# Mutating a minibinder against NADH-quinone oxidoreductase subunit C

The starting design is a 69-residue helical minibinder that lays its second and third helices across the strands and neighbouring loops of its target, NADH-quinone oxidoreductase subunit C from Thermoprotei. All structures and binding outcomes here come from computation, not experiment.

Target sequence: MEELGNECSLQPIGPYRYQCIIEKEKIRGLAHRLSAMETTFLLLTATDYPDEKKFELTYVFWNHASKSLIIIKTHVNRDSPQIDTISDLFPGATYSEAEAYDLVGVDFIGNPHIKRGIFAPTDVVEKGIFPLRKDSGV

Starting binder: NNKSSYKDAFAKVKAELEEEAKKYDIPDELLEAILDLIEELMRKSDDPEAYAQFIANLVKRIIKKIAKQ

Structure prediction before any mutation:
């Protein structure tokens, strides 16, 4: 975990669990750091906070050396919801990013597999709706 | 959404993952950490039952990867 202390202040939040909240502009540097460790991408999810005009992104990694879950949280502006991809460093994230884009509307800049309609129904896509937003009406 | 509906889905996931973790001798505290994370994510979901199946399959893969190390 010491290698991440300079990229973010990892906080123990329980046994086997470390968390860090970062600015979205730090995601590339942190992902480069994690990819140089024995680290596996596990999942990414986006949570809609419409009252705060933000999406919270939760990235979860497994670090094999420390036998720990590393949870990275960051926020993007709901009105301009974009962040750099990590799929070039963690190919396992490609599907998770595409899903968050299609269902929630977060754009992962540089992911070549991002498009609408992979996960969302055609009628929803034609209406310009992101169905997992809390104000989507779906 | 309905927070009580995710609890039924989570209980099924928990039972399934407890059986899987026993096969691979995963420490109880590590399994608990994984389950706490999964419960948080399911609580935030609009479709907890569909999400539960996706997460259970993912975590079984994680458990196997942990056991290989």

On helix 2, binder Leu30, Leu37 and Leu41 supply nonpolar contacts, while Asp36, Glu40 and Lys44 form salt bridges with target Arg17, Lys73 and Glu56, respectively. On helix 3, Leu58, Ile62 and Ile66 rest against target Leu43, Leu42 and Trp62.

Each step mutates the binder and is compared with the baseline, the best design so far.

## Step 1: A33F

What happens when Ala33, on helix 2, becomes phenylalanine?

Result: The predicted effect is negative. Binder Ala33 sits against target Arg17, and with phenylalanine the binder has no reliable placement. The ring may be too large for the gap.

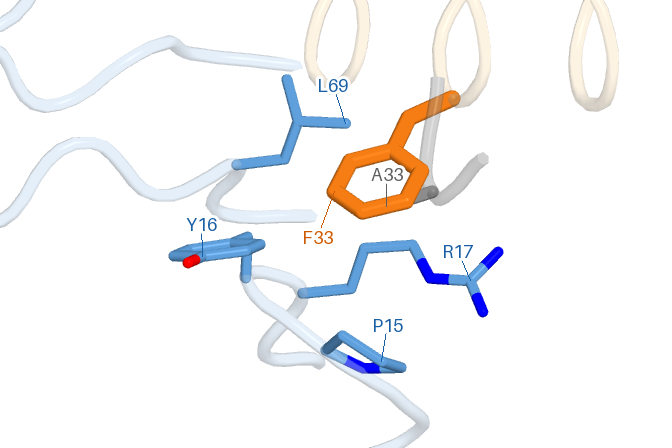
A33F near target Pro15, Tyr16, Arg17 and Leu69, with the old side chain gray, the new one orange and target residues blue. Dashes in these pictures mark polar contacts in a single prediction; some don't hold up in repeat predictions, and the text doesn't count them.

## Step 2: K44R and F54Y

How do arginine on helix 2 and tyrosine on helix 3 fare together?

Result: Predicted binding is about the same, so the baseline stays. Binder Lys44 touches target Thr47 and pairs with Glu56, though near the like-charged Lys73. Arginine loses that salt bridge and only grazes the surface. Tyr54 reaches target Glu99, where Phe54 has no lasting contact, so gains and losses may cancel.

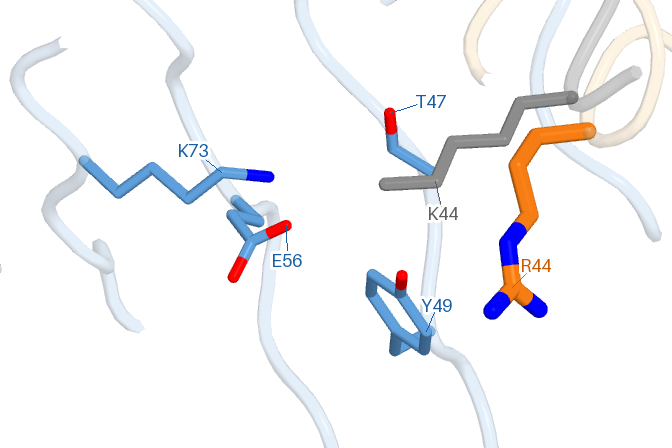
K44R with target Thr47, Tyr49, Glu56 and Lys73.

## Step 3: E40L

What does leucine do in place of Glu40 on helix 2?

Result: This is a poorer predicted binder. Leucine cannot reproduce the salt bridge from binder Glu40 to target Lys73, and the model finds no convincing arrangement. The charge pair probably helps position the helix.

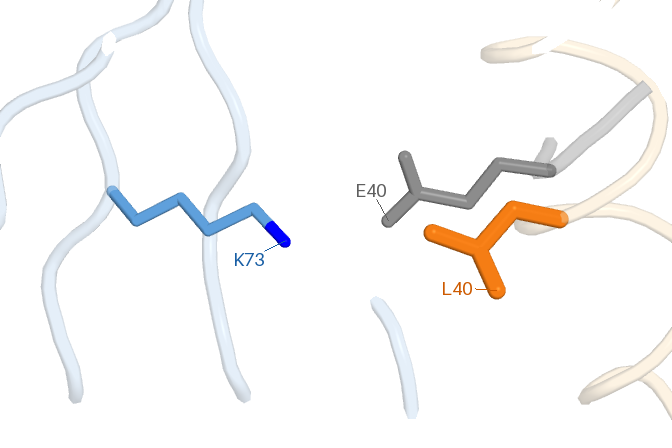
E40L beside target Lys73.

## Step 4: I62F

How does an aromatic ring at position 62 of helix 3 compare?

Result: The predicted effect is neutral, and Ile62 stays. Phenylalanine keeps isoleucine's contact with target Leu42 and adds Trp62 and Leu69. However, binder Asp36 loses its salt bridge and Glu29 leaves target Pro15, perhaps offsetting the extra packing.

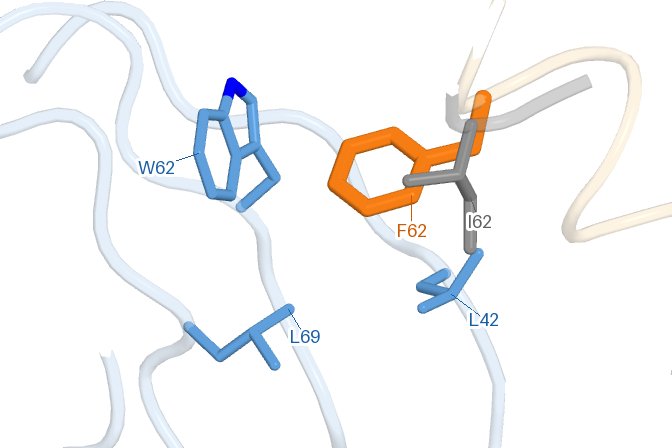
I62F with target Leu42, Trp62 and Leu69.

## Step 5: A33M

What about methionine at position 33?

Result: The predicted effect is negative. Alanine's snug contact with target Arg17 gives way to an uncertain pose. Methionine is flexible, but apparently still too bulky.

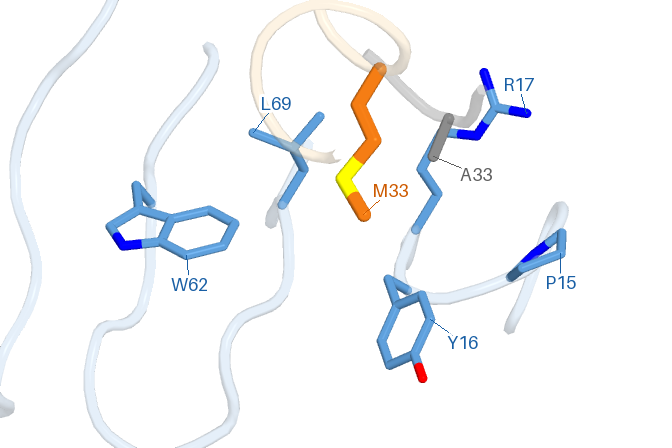
A33M among target Pro15, Tyr16, Arg17, Trp62 and Leu69.

## Step 6: A33L

And leucine at the same position?

Result: Leucine makes a poorer predicted binder, with no dependable pose. All three larger side chains fare worse than alanine, suggesting that the helix passes very close to target Arg17.

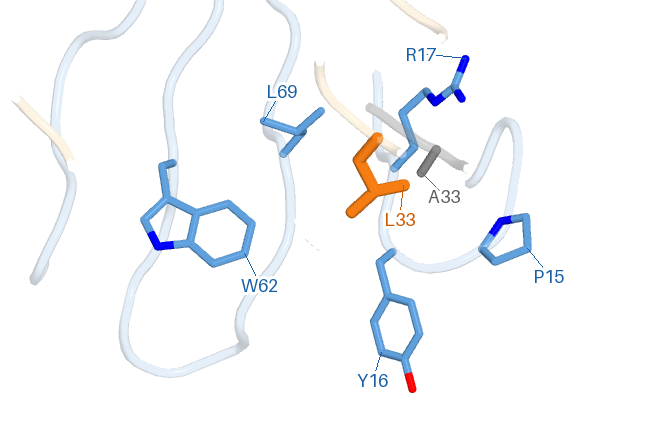
A33L among target Pro15, Tyr16, Arg17, Trp62 and Leu69.

## Step 7: A50M and Q69N

What follows from methionine on helix 3 and asparagine at the binder's C-terminus?

Result: The pair gives a better predicted binder and becomes the baseline. Ala50 has no stable contact, whereas the longer, nonpolar Met50 reaches target Leu132. Asn69 touches target His64, as glutamine does. Elsewhere, binder Leu37 meets target Ile71, and binder Lys44 hydrogen-bonds to target Tyr49. Neither mutation is tested alone, so the credit cannot be divided.

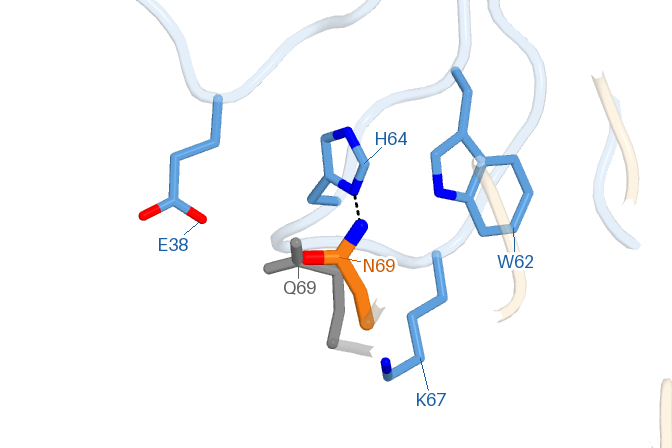
Q69N with target Glu38, Trp62, His64 and Lys67.

## Step 8: Y51F

What happens when Tyr51, on helix 3, loses its hydroxyl?

Result: The prediction hardly moves, and tyrosine stays. Binder Tyr51 leans on target Thr45, which phenylalanine only brushes, and the hydrogen bond from binder Lys44 to target Tyr49 disappears. These contacts seem to matter little in this baseline.

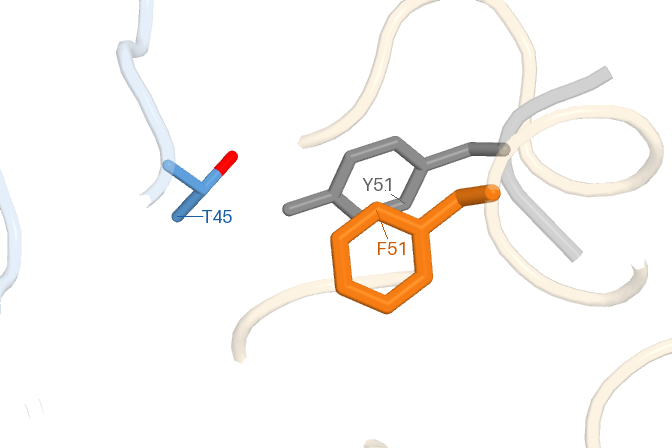
Y51F beside target Thr45.

## Step 9: L30A

What comes of shortening Leu30, on helix 2, to alanine?

Result: The predicted effect is negative. Binder Leu30 nestles against target Tyr16 and Trp62, and without it the placement becomes uncertain. Alanine is probably too short to cover these aromatic rings.

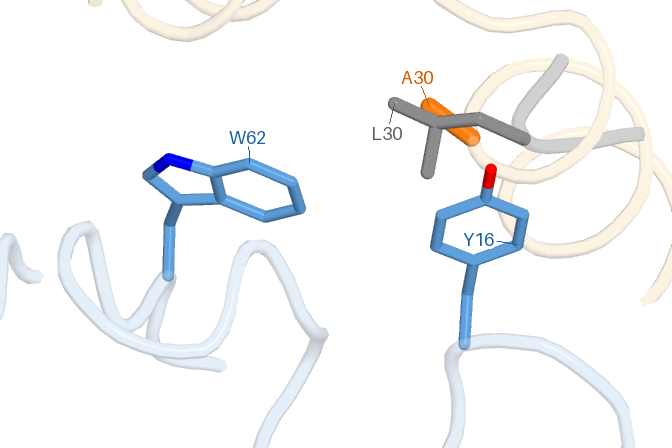
L30A, overlaid on the earlier design's pose, with target Tyr16 and Trp62.

## Step 10: K44H and D47N

How does histidine at 44 combine with asparagine in the loop between helices 2 and 3?

Result: Predicted binding is essentially unchanged, and neither mutation is kept. Binder His44 retains contact with target Thr47 but gives up lysine's bonds to Glu56 and Tyr49, along with the unfavorable closeness to Lys73. Binder Asn47 settles against target Leu132, which aspartate only skims. These effects may balance.

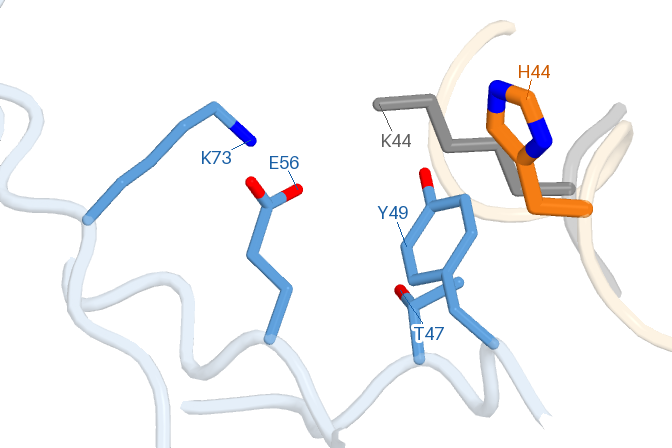
K44H with target Thr47, Tyr49, Glu56 and Lys73.

## Step 11: S45Q

What does glutamine do in place of loop residue Ser45?

Result: The predicted effect is positive, and Gln45 joins the baseline. Serine makes no persistent contact, while the longer glutamine just reaches target Ala46 and Thr47. So light a touch does not fully explain the gain.

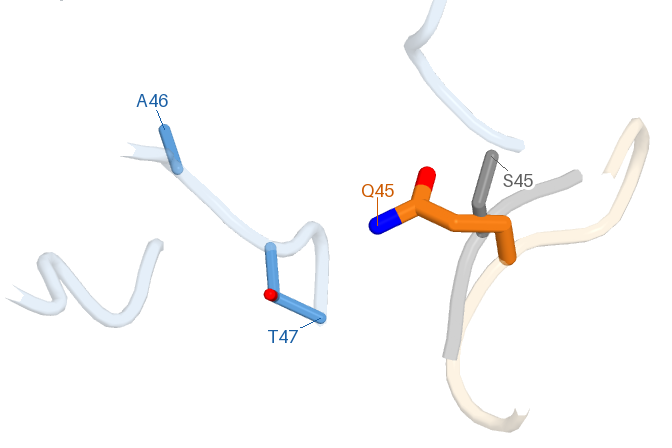
S45Q near target Ala46 and Thr47.

## Step 12: L41E

How does a negative charge at position 41 of helix 2 fare?

Result: The predicted effect is neutral, so Leu41 remains. Leucine lies against target Thr45 and Thr58. Glutamate keeps the Thr58 contact, hydrogen-bonds to Thr45 and pairs with Lys73. Meanwhile, binder Glu40 switches from target Lys73 to Arg17, and binder Tyr51 loses a hydrogen bond to Thr45. The polar partners seem largely to be reshuffled.

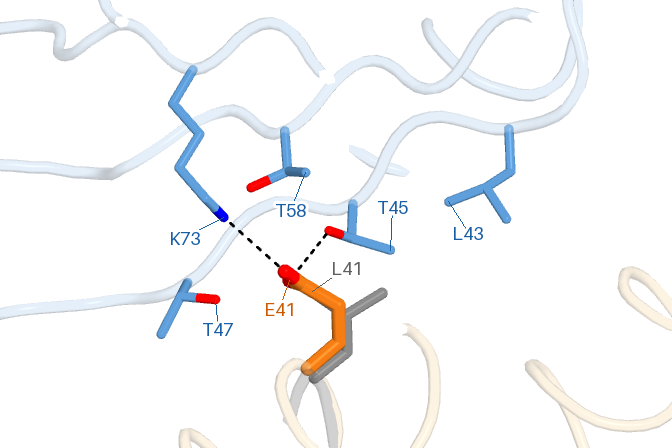
L41E with target Leu43, Thr45, Thr47, Thr58 and Lys73.

## Step 13: L30I and I66Q

What happens with isoleucine at 30 and glutamine near the end of helix 3?

Result: This is a far poorer predicted binder. Binder Ile30 keeps target Trp62 but loses Tyr16, and the polar Gln66 moves from Trp62 to Leu42. Binder Lys65 also loses its packing against target Leu42 and its hydrogen bond to the Phe41 backbone. Weaker coverage of the aromatic patch is a plausible cause, though either mutation could be responsible.

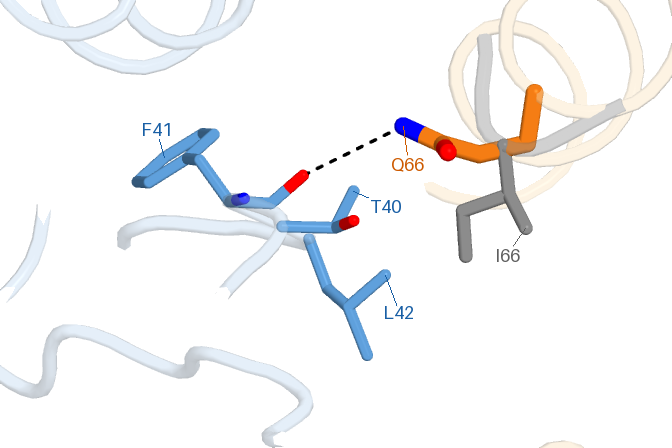
I66Q with target Thr40, Phe41 and Leu42, the old binder overlaid on the new pose.

## Step 14: D47N

What does asparagine at loop position 47 do by itself?

Result: It yields a better predicted binder and is carried forward. Binder Asp47 has no consistent contact in this baseline, and asparagine merely grazes target Val138. Removing the charge may help, but the contacts leave the reason open.

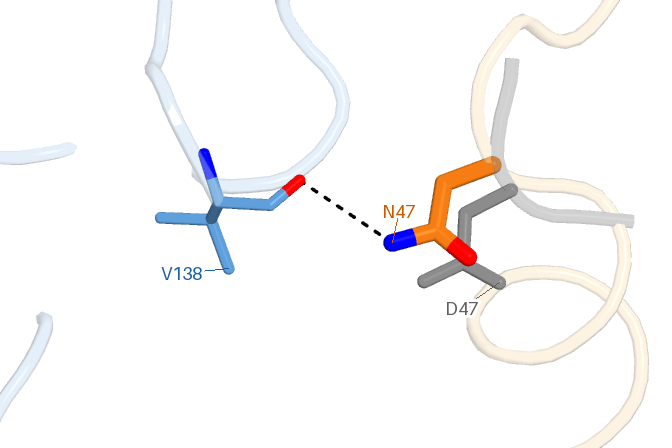
D47N near target Val138.

## Step 15: D46G

What happens when the neighbouring Asp46 becomes glycine?

Result: The predicted effect is strongly positive, and Gly46 enters the baseline. Aspartate rests against target Lys134, which glycine scarcely reaches. Although binder Lys44 loses its contact with target Thr47, binder Gln45 now hydrogen-bonds to that residue, and binder Asn69 gains a backbone hydrogen bond with target Lys67. Glycine's backbone freedom may let the loop, and the whole binder, seat better.

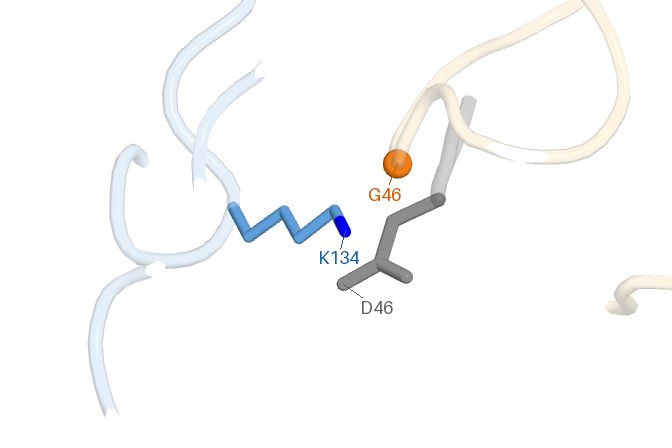
D46G beside target Lys134.

## Step 16: Y51F

How does phenylalanine at 51 fare on the current baseline?

Result: This time the predicted effect is negative, and tyrosine is kept. Binder Tyr51 now hydrogen-bonds to target Thr45 as well as packing against it. Phenylalanine keeps the packing and adds target Leu132, but cannot make that bond. The bond is absent from the step 8 baseline, which may explain the different outcomes.

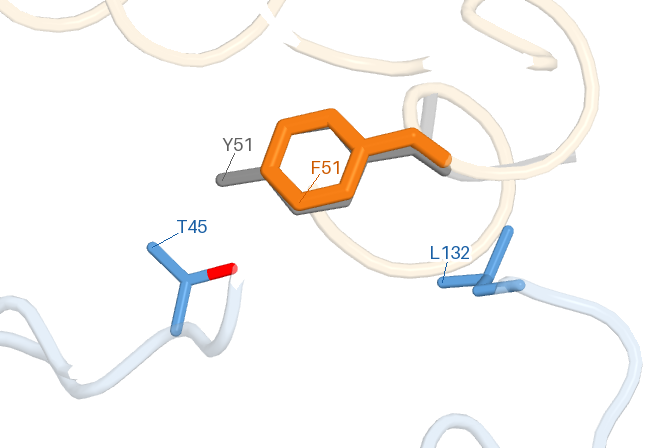
Y51F with target Thr45 and Leu132.

## The final design

The best design comes from step 15 and carries S45Q, D46G, D47N, A50M and Q69N. It is a far better predicted binder than the starting design, with a confidently modelled interface.

Final binder: NNKSSYKDAFAKVKAELEEEAKKYDIPDELLEAILDLIEELMRKQGNPEMYAQFIANLVKRIIKKIAKN

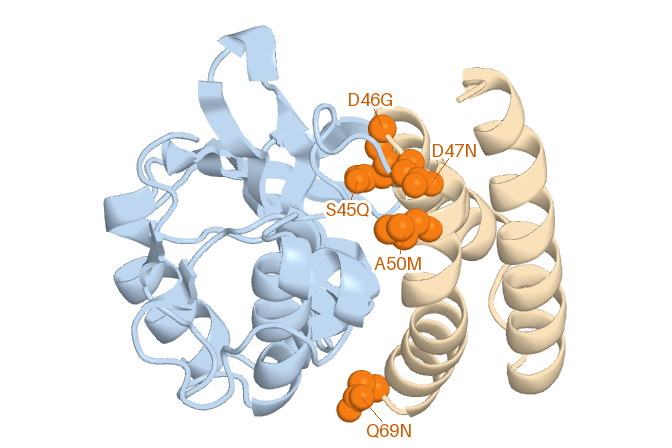
The final complex, with the target pale blue, the binder pale orange and side chains that differ from the start as orange spheres.

## What this target wants from a binder

On helix 2, the predictions favor leucine at 30 against target Tyr16 and Trp62, a small alanine at 33 beside Arg17, and glutamate at 40 facing Lys73. Positions 41 and 44 appear more tolerant.

On helix 3, they favor a mostly nonpolar face. Binder Met50 covers target Pro131 and Leu132, Phe54 meets Leu103 and Phe119, and Leu58, Ile62 and Ile66 span Leu43, Leu42 and Trp62. Polar groups complete the fit, with binder Tyr51 bonding to target Thr45 and binder Lys65 to the Phe41 backbone.

In the connecting loop, they favor uncharged residues: glutamine at 45 to reach target Thr47, glycine at 46 and asparagine at 47.

The changes they disfavor are enlarging Ala33, shrinking Leu30, making position 40 nonpolar, combining L30I with I66Q, and removing the Tyr51 hydroxyl once it has a partner.